Our target was a hemerythrin-like domain-containing protein from Planotetraspora thailandica, or possibly just one domain of it. The binding site lay mostly across its helices, where hydrophobic side chains were interspersed with histidines and charged residues. The binder was a miniprotein of 76 residues that met this surface with two helices. Every structure and outcome here was computed by a prediction model, and none was measured experimentally.

The target sequence: MDVVRGVGESDVNRAGQVADHIEFISGVLHGHHAAEDALLWPKLLDRGSDDVAAVVHVMEGQHEAIDEANQGIKKELDPWCGTAAVRHRDGLAGALERLNSALVEHTALEEERILPLAEKYSPRVYASYAKRLYGTPTPPRSTV

The starting binder: MQDILGNLLRLLIRQIGRLIRIFKIWLRSLDDDDDDDDDDDDDDFDSEEIRDQYRQVQDMLEEVKKYIKKFKKFIQ

The predicted pose of the binder on its target:
């Protein structure tokens, strides 16, 4: 049974309880992706090359799509909380299905592509690679 | 659990767990060599930022784990 679609019309108490759970999930999800955007992607981009740039671009686009799905959820959630109206319940259920689909795709790509890149471009591996190329801390002045 | 909110929670935990694993890899890489040379290129004060973010993500995961117990009781 779908916990959202199972809420009866005008059951405002049950709608409020479901809304609280949705708001928690959306908030934590947003915070998690904001931390990735602010810290993880920039550090990978600083250390990687075109391989990192291509993957991070896709990941940022997926975060944008997930944010749009969350906005769609919020549009239905706010009026649903006060009314338990079926049209908002059903719109909310559809928005949640879209978010789930986007997250399935995003999680799979993150596991497949981001974790290996984070290992490849860890601080110690990168520093060792740079030391082998230059030999000393001072890079050649003649490179232009 | 076949409920859509349960599915979202599982996916969220997976994503947070991956970020924790990434930060562990990076922090372990940074910590292992501190004793070896002190004038390393510590322009990496990123390590404090990464440690701070790692703690925040761990706290987030613990809050989600606590919440999933509440959610499971709600749908029973």
């Amino acid at each position: 049974m779908d916990v959202v679609r199972g809420v009866g019309e005008s059951d405002v108490n049950r709608a409020g309880q479901v809304a609280d759970h949705i708001e928690f999930i959306s908030g934590v999800l947003h915070g998690h992706h904001a931390a990735e955007d602010a810290l993880l992607w920039p550090k990978l981009l600083d250390r990687g090359s075109d391989d990192v740039a291509a993957v991070v671009h896709v990941m940022e686009g997926q975060h944008e799509a997930i944010d749009e799905a969350n906005q769609g959820i919020k549009k239905e959630l706010d009026p649903w909380c006060g009314t338990a109206a079926v049209r908002h319940r059903d719109g909310l259920a559809g928005a949640l299905e879209r978010l789930n689909s986007a997250l399935v795709e995003h999680t799979a790509l993150e596991e497949e592509r981001i974790l290996p890149l984070a290992e490849k471009y860890s601080p110690r591996v990168y520093a060792s690679y740079a030391k082998r190329l230059y030999g000393t801390p001072t890079p050649p002045r003649s490179t232009v | 659990m076949q409920d859509i909110l349960g599915n979202l929670l599982r996916l969220l935990i997976r994503q947070i767990g991956r970020l924790i694993r990434i930060f562990k890899i990076w922090l372990r890489s940074l910590d292992d060599d501190d004793d070896d040379d002190d004038d390393d290129d510590d322009d990496d004060f990123d390590s404090e930022e990464i440690r701070d973010q790692y703690r925040q993500v761990q706290d987030m995961l613990e809050e989600v784990k606590k919440y999933i117990k509440k959610f499971k009781k709600f749908i029973q």

Each step made substitutions in the baseline, meaning the best binder so far, and was compared with it.

## Step 1: L9F

We began on the binder's first helix with L9F, where leucine had packed against the target's Ile25. Carrying this substitution, the binder was predicted to bind better than the baseline, so it was kept. Phenylalanine held on to Ile25 and also reached the target's Phe24. The larger ring probably covered more of this hydrophobic patch.

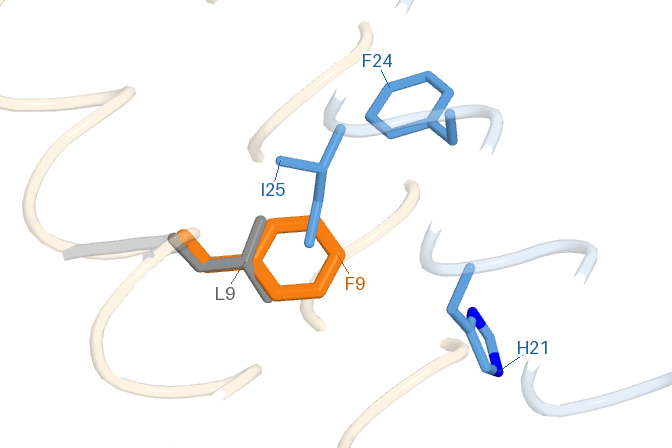
L9F is shown beside the target's His21, Phe24 and Ile25, with the old side chain gray, the new one orange and target residues blue. The close-ups each come from a single predicted structure, whose polar contacts are dashed; some don't hold up in repeat predictions, and the text doesn't count them.

## Step 2: S29D and Y67G

S29D replaced a first-helix serine resting on the target's Pro123 and Arg124, while Y67G removed a second-helix ring from the target's Phe24. The variant looked like a better binder in the model, and both substitutions were carried forward. Aspartate formed a hydrogen bond to the target's Ser122 and a salt bridge with Arg124, whereas glycine made almost no contact. The charge pairing may explain the gain, though neither substitution was tried alone.

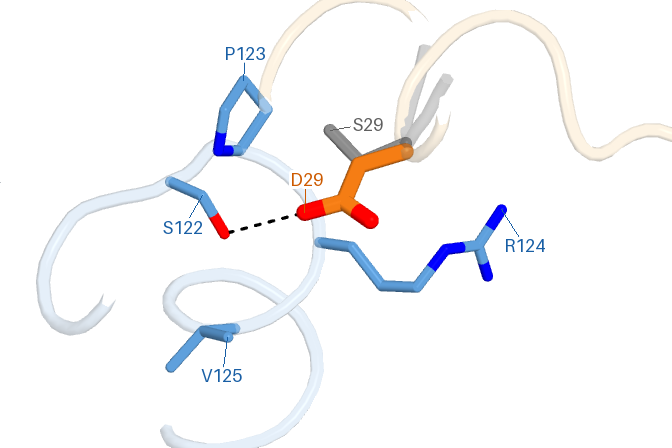
S29D is shown with the target's Ser122, Pro123, Arg124 and Val125.

## Step 3: L19M and Q53N

Next came L19M and Q53N, one on each helix, where the old residues touched the target's His32 and Leu39, respectively. Per the model, binding moved neither up nor down, and the baseline stayed. Methionine added the target's Ala35 and Glu36 to its contacts, and asparagine still reached Leu39. Touching more residues evidently did not guarantee a gain.

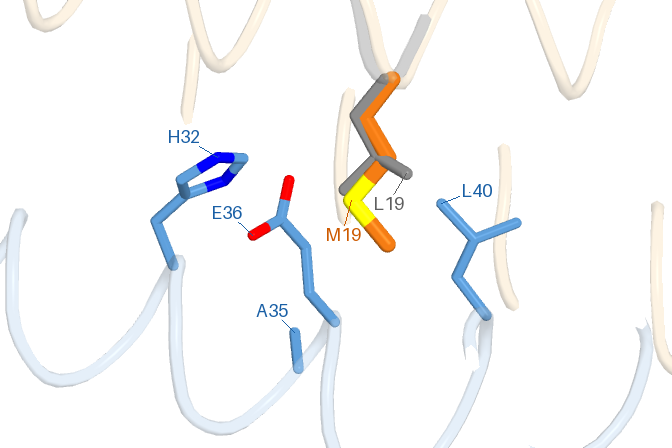
L19M is shown near the target's His32, Ala35, Glu36 and Leu40.

## Step 4: L30F

L30F enlarged a leucine that leaned on the target's Pro123, late in the first helix. With it, the binder was expected to bind like the baseline, so leucine remained. The ring found no lasting contact, which suggests that the original one had contributed little.

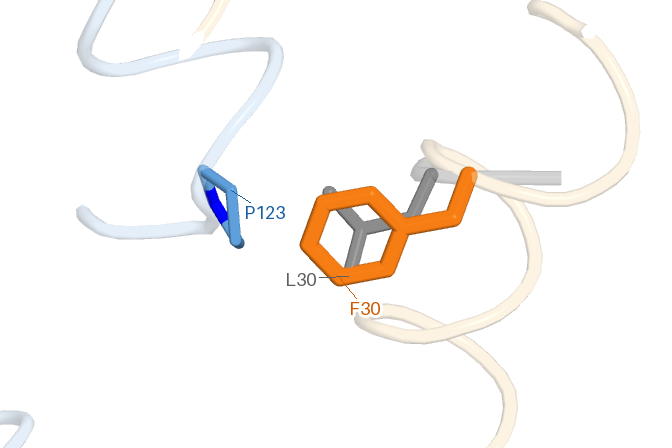
L30F is shown beside the target's Pro123.

## Step 5: R21F

R21F exchanged a first-helix arginine lying against the target's Leu115. The variant looked neither better nor worse in the prediction and was set aside. Phenylalanine only grazed the target's Leu115 and Glu119, so it probably buried little hydrophobic surface.

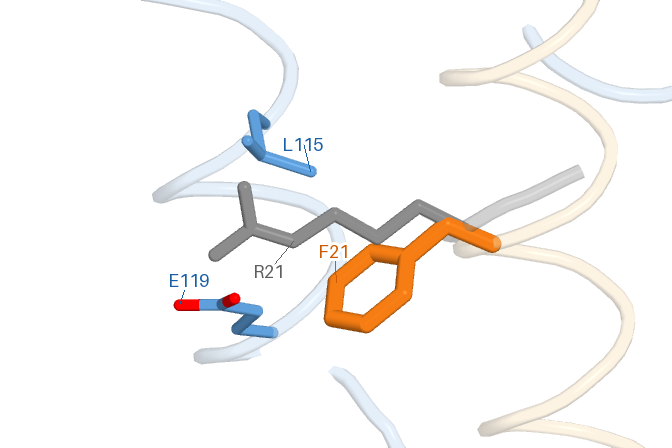
R21F is shown with the target's Leu115 and Glu119.

## Step 6: I50L

On the second helix, I50L reshaped a side chain that packed on the target's Lys43. Modelled binding stayed level, and the baseline was unchanged. Leucine had no consistent contact with the target, so this bit of packing seemed dispensable.

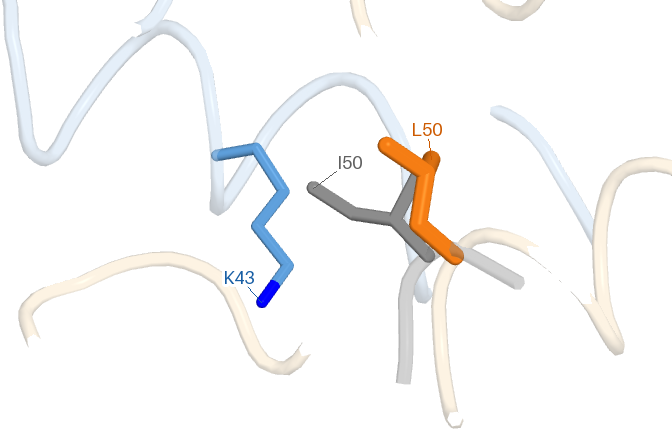
I50L is shown next to the target's Lys43.

## Step 7: L8M and I22L

Both L8M and I22L lay on the first helix. The binder's Leu8 had touched the target's Ile25, Leu99 and Asn100, and its Ile22 had touched Leu40, Leu115 and Ala118. Carrying the pair, the binder was predicted to bind worse, and we retained the baseline.

Methionine added the target's Leu96, but the new leucine lost Leu115, and the binder's Trp26 and Leu30 came off the target's Pro123. Altered side-chain shape may have loosened the helix's fit, though we could not say which substitution was responsible.

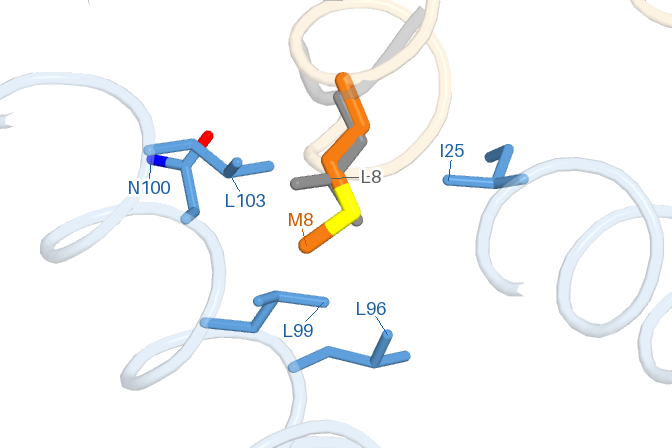
L8M is shown among the target's Ile25, Leu96, Leu99, Asn100 and Leu103.

## Step 8: L5T, Q53E and F71R

This step combined L5T, Q53E and F71R. Early in the first helix, the binder's Leu5 had packed on the target's Ile22 and Leu96. On the second, Gln53 had met the target's Leu39, and Phe71 its Val3 and His21. The variant looked like a far worse binder in the model and was dropped.

Threonine touched only the target's His21, glutamate gained a salt bridge with Lys43, and arginine hydrogen-bonded to His21 but lost Val3. The lost hydrophobic packing probably outweighed these new polar bonds.

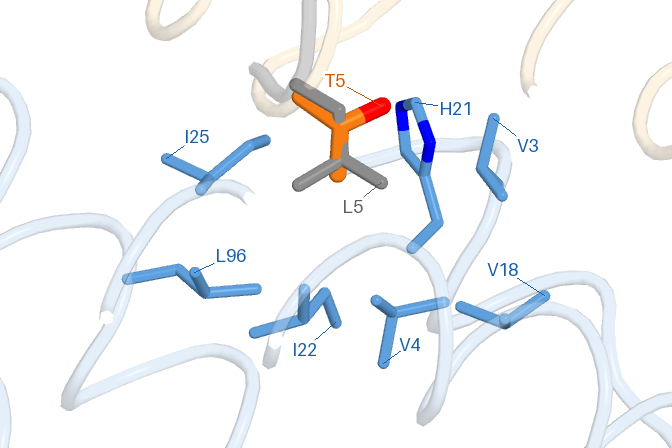
L5T is shown near target residues including His21, Ile22, Ile25 and Leu96.

## Step 9: L19N and I50W

L19N and I50W replaced the residues resting on the target's His32 and Lys43, respectively. Per the model, binding held about steady, so neither was adopted. Asparagine hydrogen-bonded to the target's Glu36, and the new tryptophan packed on Leu40 and Lys43. Meanwhile, the binder's Trp26 lost the target's Leu40 and Ala118, so gains and losses may have cancelled.

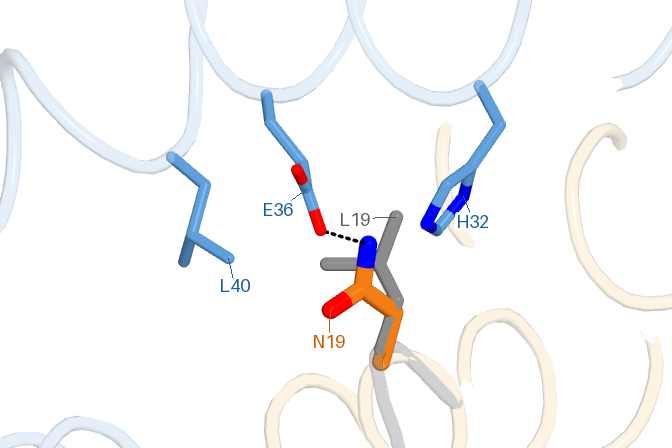
L19N is shown with the target's His32, Glu36 and Leu40.

## Step 10: Q15N, R18N and W26T

Q15N, R18N and W26T each shortened a first-helix side chain. The binder's Gln15 had hydrogen-bonded to the target's His33 and Thr107, and its Arg18 had formed salt bridges with Glu110 and Glu111. Its Trp26 had packed on the target's Leu40, Lys43, Leu44, Ala118, Ser122 and Pro123, with a hydrogen bond to the Ala118 backbone.

With these substitutions, the binder was predicted to bind worse, and the baseline stood. The asparagines made hydrogen bonds to the target's Thr107 and Glu110, but the His33 bond and both salt bridges were gone. Threonine made no stable contact. Vacating the tryptophan's broad site was a plausible cause, although it was not isolated.

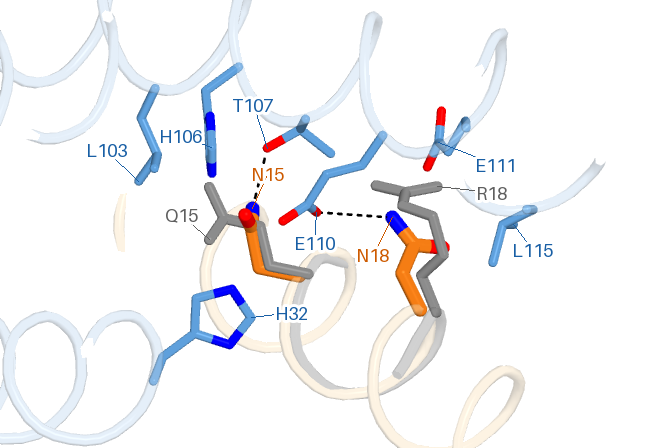
Q15N and R18N are shown with target residues including His32, Thr107, Glu110 and Glu111.

## Step 11: F74M

Near the end of the second helix, F74M replaced a ring lying on the target's Arg14, Gln17, Val18 and His21. The variant looked comparable to the baseline in the model and was not kept. Methionine preserved that packing, and its backbone hydrogen-bonded to the target's Arg14. An aromatic ring therefore seemed unnecessary here.

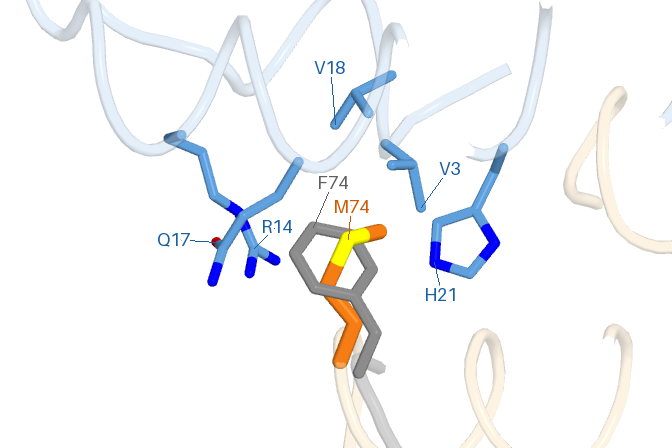
F74M is shown with the target's Val3, Arg14, Gln17, Val18 and His21.

## Step 12: D3N, I4A and I25Y

Here we had D3N, I4A and I25Y. The binder's Asp3, in the opening loop, had touched the target's Val3. On the first helix, Ile4 had touched the target's Leu96 and Glu97, and Ile25 its Glu119. Computed binding moved downward, and the baseline remained.

Asparagine scarcely reached the target's Val3, alanine offered only a backbone hydrogen bond to Asn100, and tyrosine stayed on Glu119. Losing the isoleucine's packing on the target's Leu96 may have mattered, but the other substitutions could have contributed.

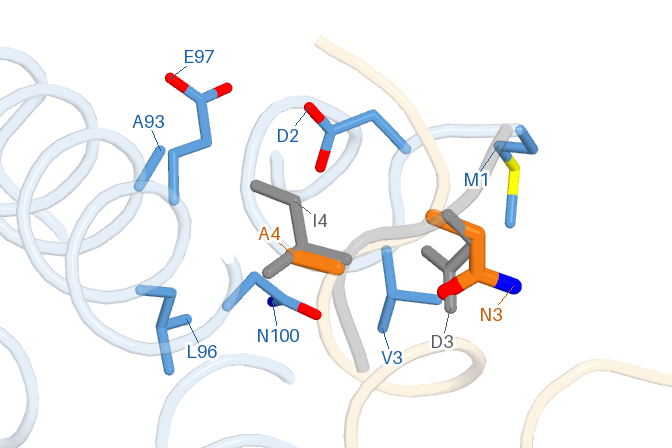
I4A and D3N are shown near target residues including Val3, Leu96, Glu97 and Asn100.

## Step 13: L5S

L5S, on its own, replaced the leucine packed against the target's Ile22 and Leu96. Carrying it, the binder was predicted to bind far worse, so leucine stayed. Serine merely brushed the target's Val3, Val4 and Ile25, and the binder's Leu11 and Ile16 lost contacts farther along the helix. This suggested that Leu5 was a hydrophobic anchor for that helix.

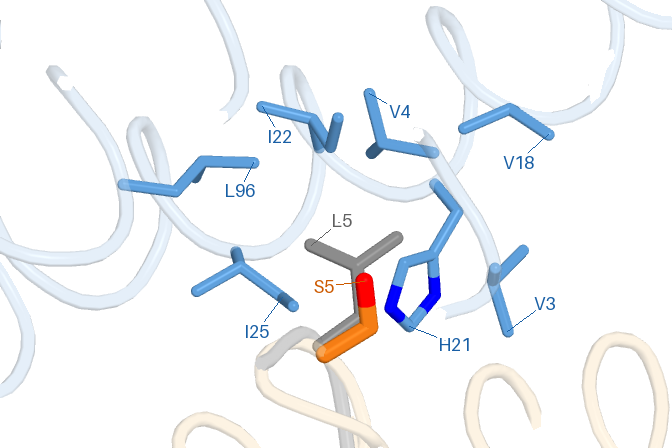
L5S is shown with target residues including Val3, Val4, Ile22, Ile25 and Leu96.

## Step 14: L5Y and D46N

L5Y changed the same leucine, while D46N neutralized a second-helix aspartate paired with the target's Lys43. The variant looked like a far worse binder in the prediction and was discarded. Tyrosine still touched the target's Ile22 and Leu96 and added Val3 and Val4, while asparagine lost the salt bridge. The bulky, hydroxyl-bearing ring may have fitted poorly despite those contacts, though the lost charge could share the blame.

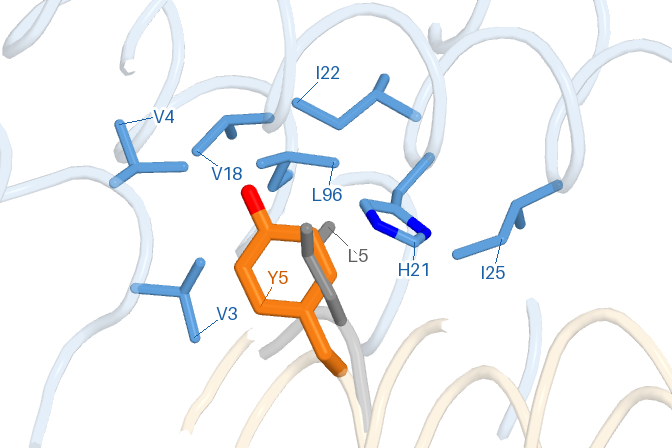
L5Y is shown among target residues including Val3, Val4, Ile22 and Leu96.

## Step 15: R18L, D33L and D46E

R18L, D33L and D46E came together. The binder's Arg18 had paired with the target's Glu110 and Glu111, and its Asp46 with Lys43. Its Asp33, late in the first helix, had no regular partner. Per the model, binding moved upward, and this became the baseline.

Leu18 packed on both target glutamates and Leu115, Leu33 reached the target's Pro123 and Ala127, and Glu46 paired with the target's Arg47. Added hydrophobic burial may have repaid the lost salt bridges, since exposed charge pairs compete with water. No single substitution could take the credit.

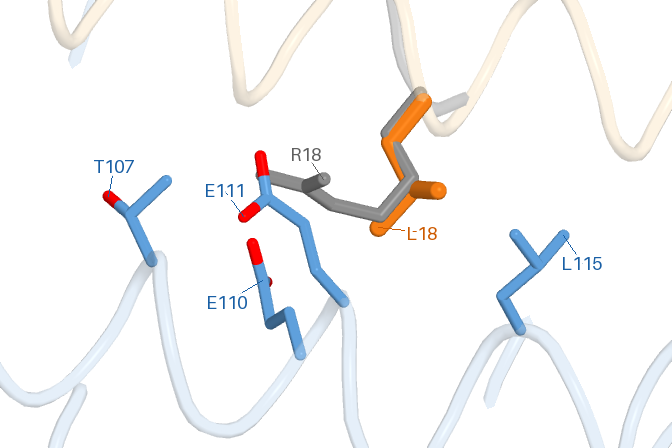
R18L is shown with the target's Thr107, Glu110, Glu111 and Leu115.

## Step 16: R21L, I22L and R28E

R21L, I22L and R28E all fell on the first helix. The binder's Arg21 had touched the target's Leu115, its Ile22 had touched Leu40 and Ala118, and its Arg28 had no sustained contact. With the trio, the binder was expected to bind worse, so it was rejected.

Leu21 reached the target's Ala118, Val125, Tyr126 and Tyr129, Leu22 traded Ala118 for Ile114, and Glu28 paired with the target's Arg124. These contacts did not readily explain the decline. I22L had also featured in step 7, which made it a suspect, but it was never tried alone.

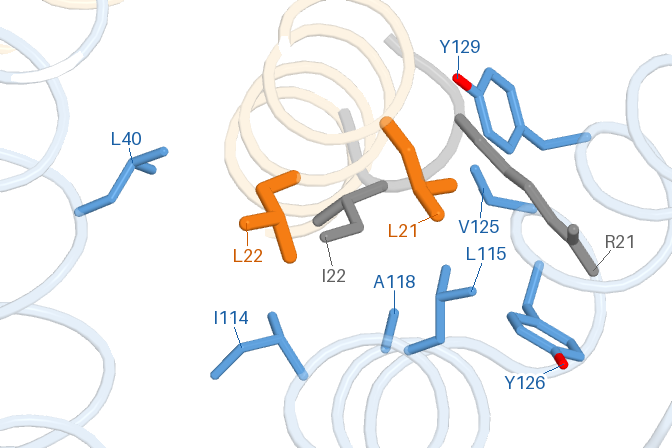
R21L and I22L are shown with target residues including Leu40, Ile114, Ala118 and Val125.

## Step 17: F23K and D43I

F23K replaced a first-helix ring on the target's Leu39, and D43I changed a loop residue with no steady partner. The variant looked neither stronger nor weaker in the model, leaving the baseline in place. Neither new side chain settled on the target, so the ring's contact had probably been minor.

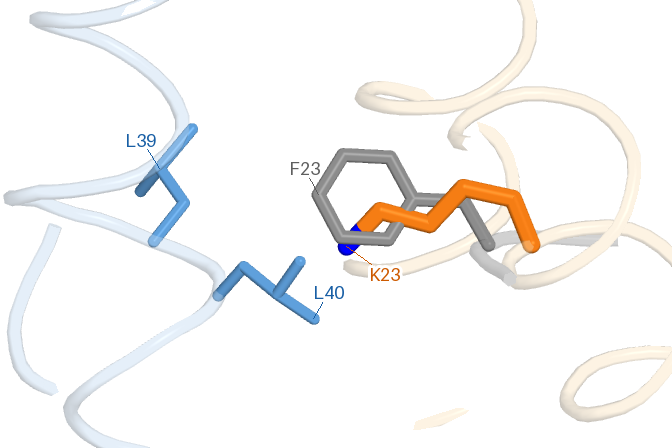
F23K is shown beside the target's Leu39 and Leu40.

## The resulting design

The best design came from step 15 and carried L9F, R18L, S29D, D33L, D46E and Y67G. It was predicted to bind far better than the starting binder, with a confidently modelled interface.

Its sequence: MQDILGNLFRLLIRQIGLLIRIFKIWLRDLDDLDDDDDDDDDDDFESEEIRDQYRQVQDMLEEVKKGIKKFKKFIQ

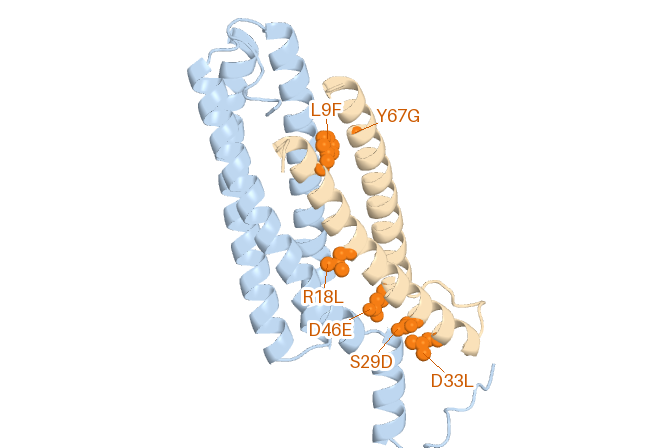
The whole final complex is shown with the target pale blue, the binder pale orange and side chains that differ from the start as orange spheres.

## What the target wanted

The predictions favored a well-fitted hydrophobic face along the binder's first helix. The clearest cases were Leu5, against the target's Ile22 and Leu96, and Phe9, against its Phe24 and Ile25. Evidence from combined substitutions also supported keeping the binder's Ile4, Leu8, Ile22 and Phe71 for packing, Gln15 for hydrogen bonds, and the large Trp26 between the target's Leu40 and Pro123.

The favored combinations placed leucines at binder positions 18 and 33, and acids at 29 and 46 facing the target's Arg124 and Arg47. Binder positions 19, 23, 30, 50 and 74 tolerated the changes tried. The model argued most strongly against a small polar residue at position 5, and probably tyrosine there too. Less certainly, it disfavored leucine at 22 and shrinking the side chains at 4 or 26.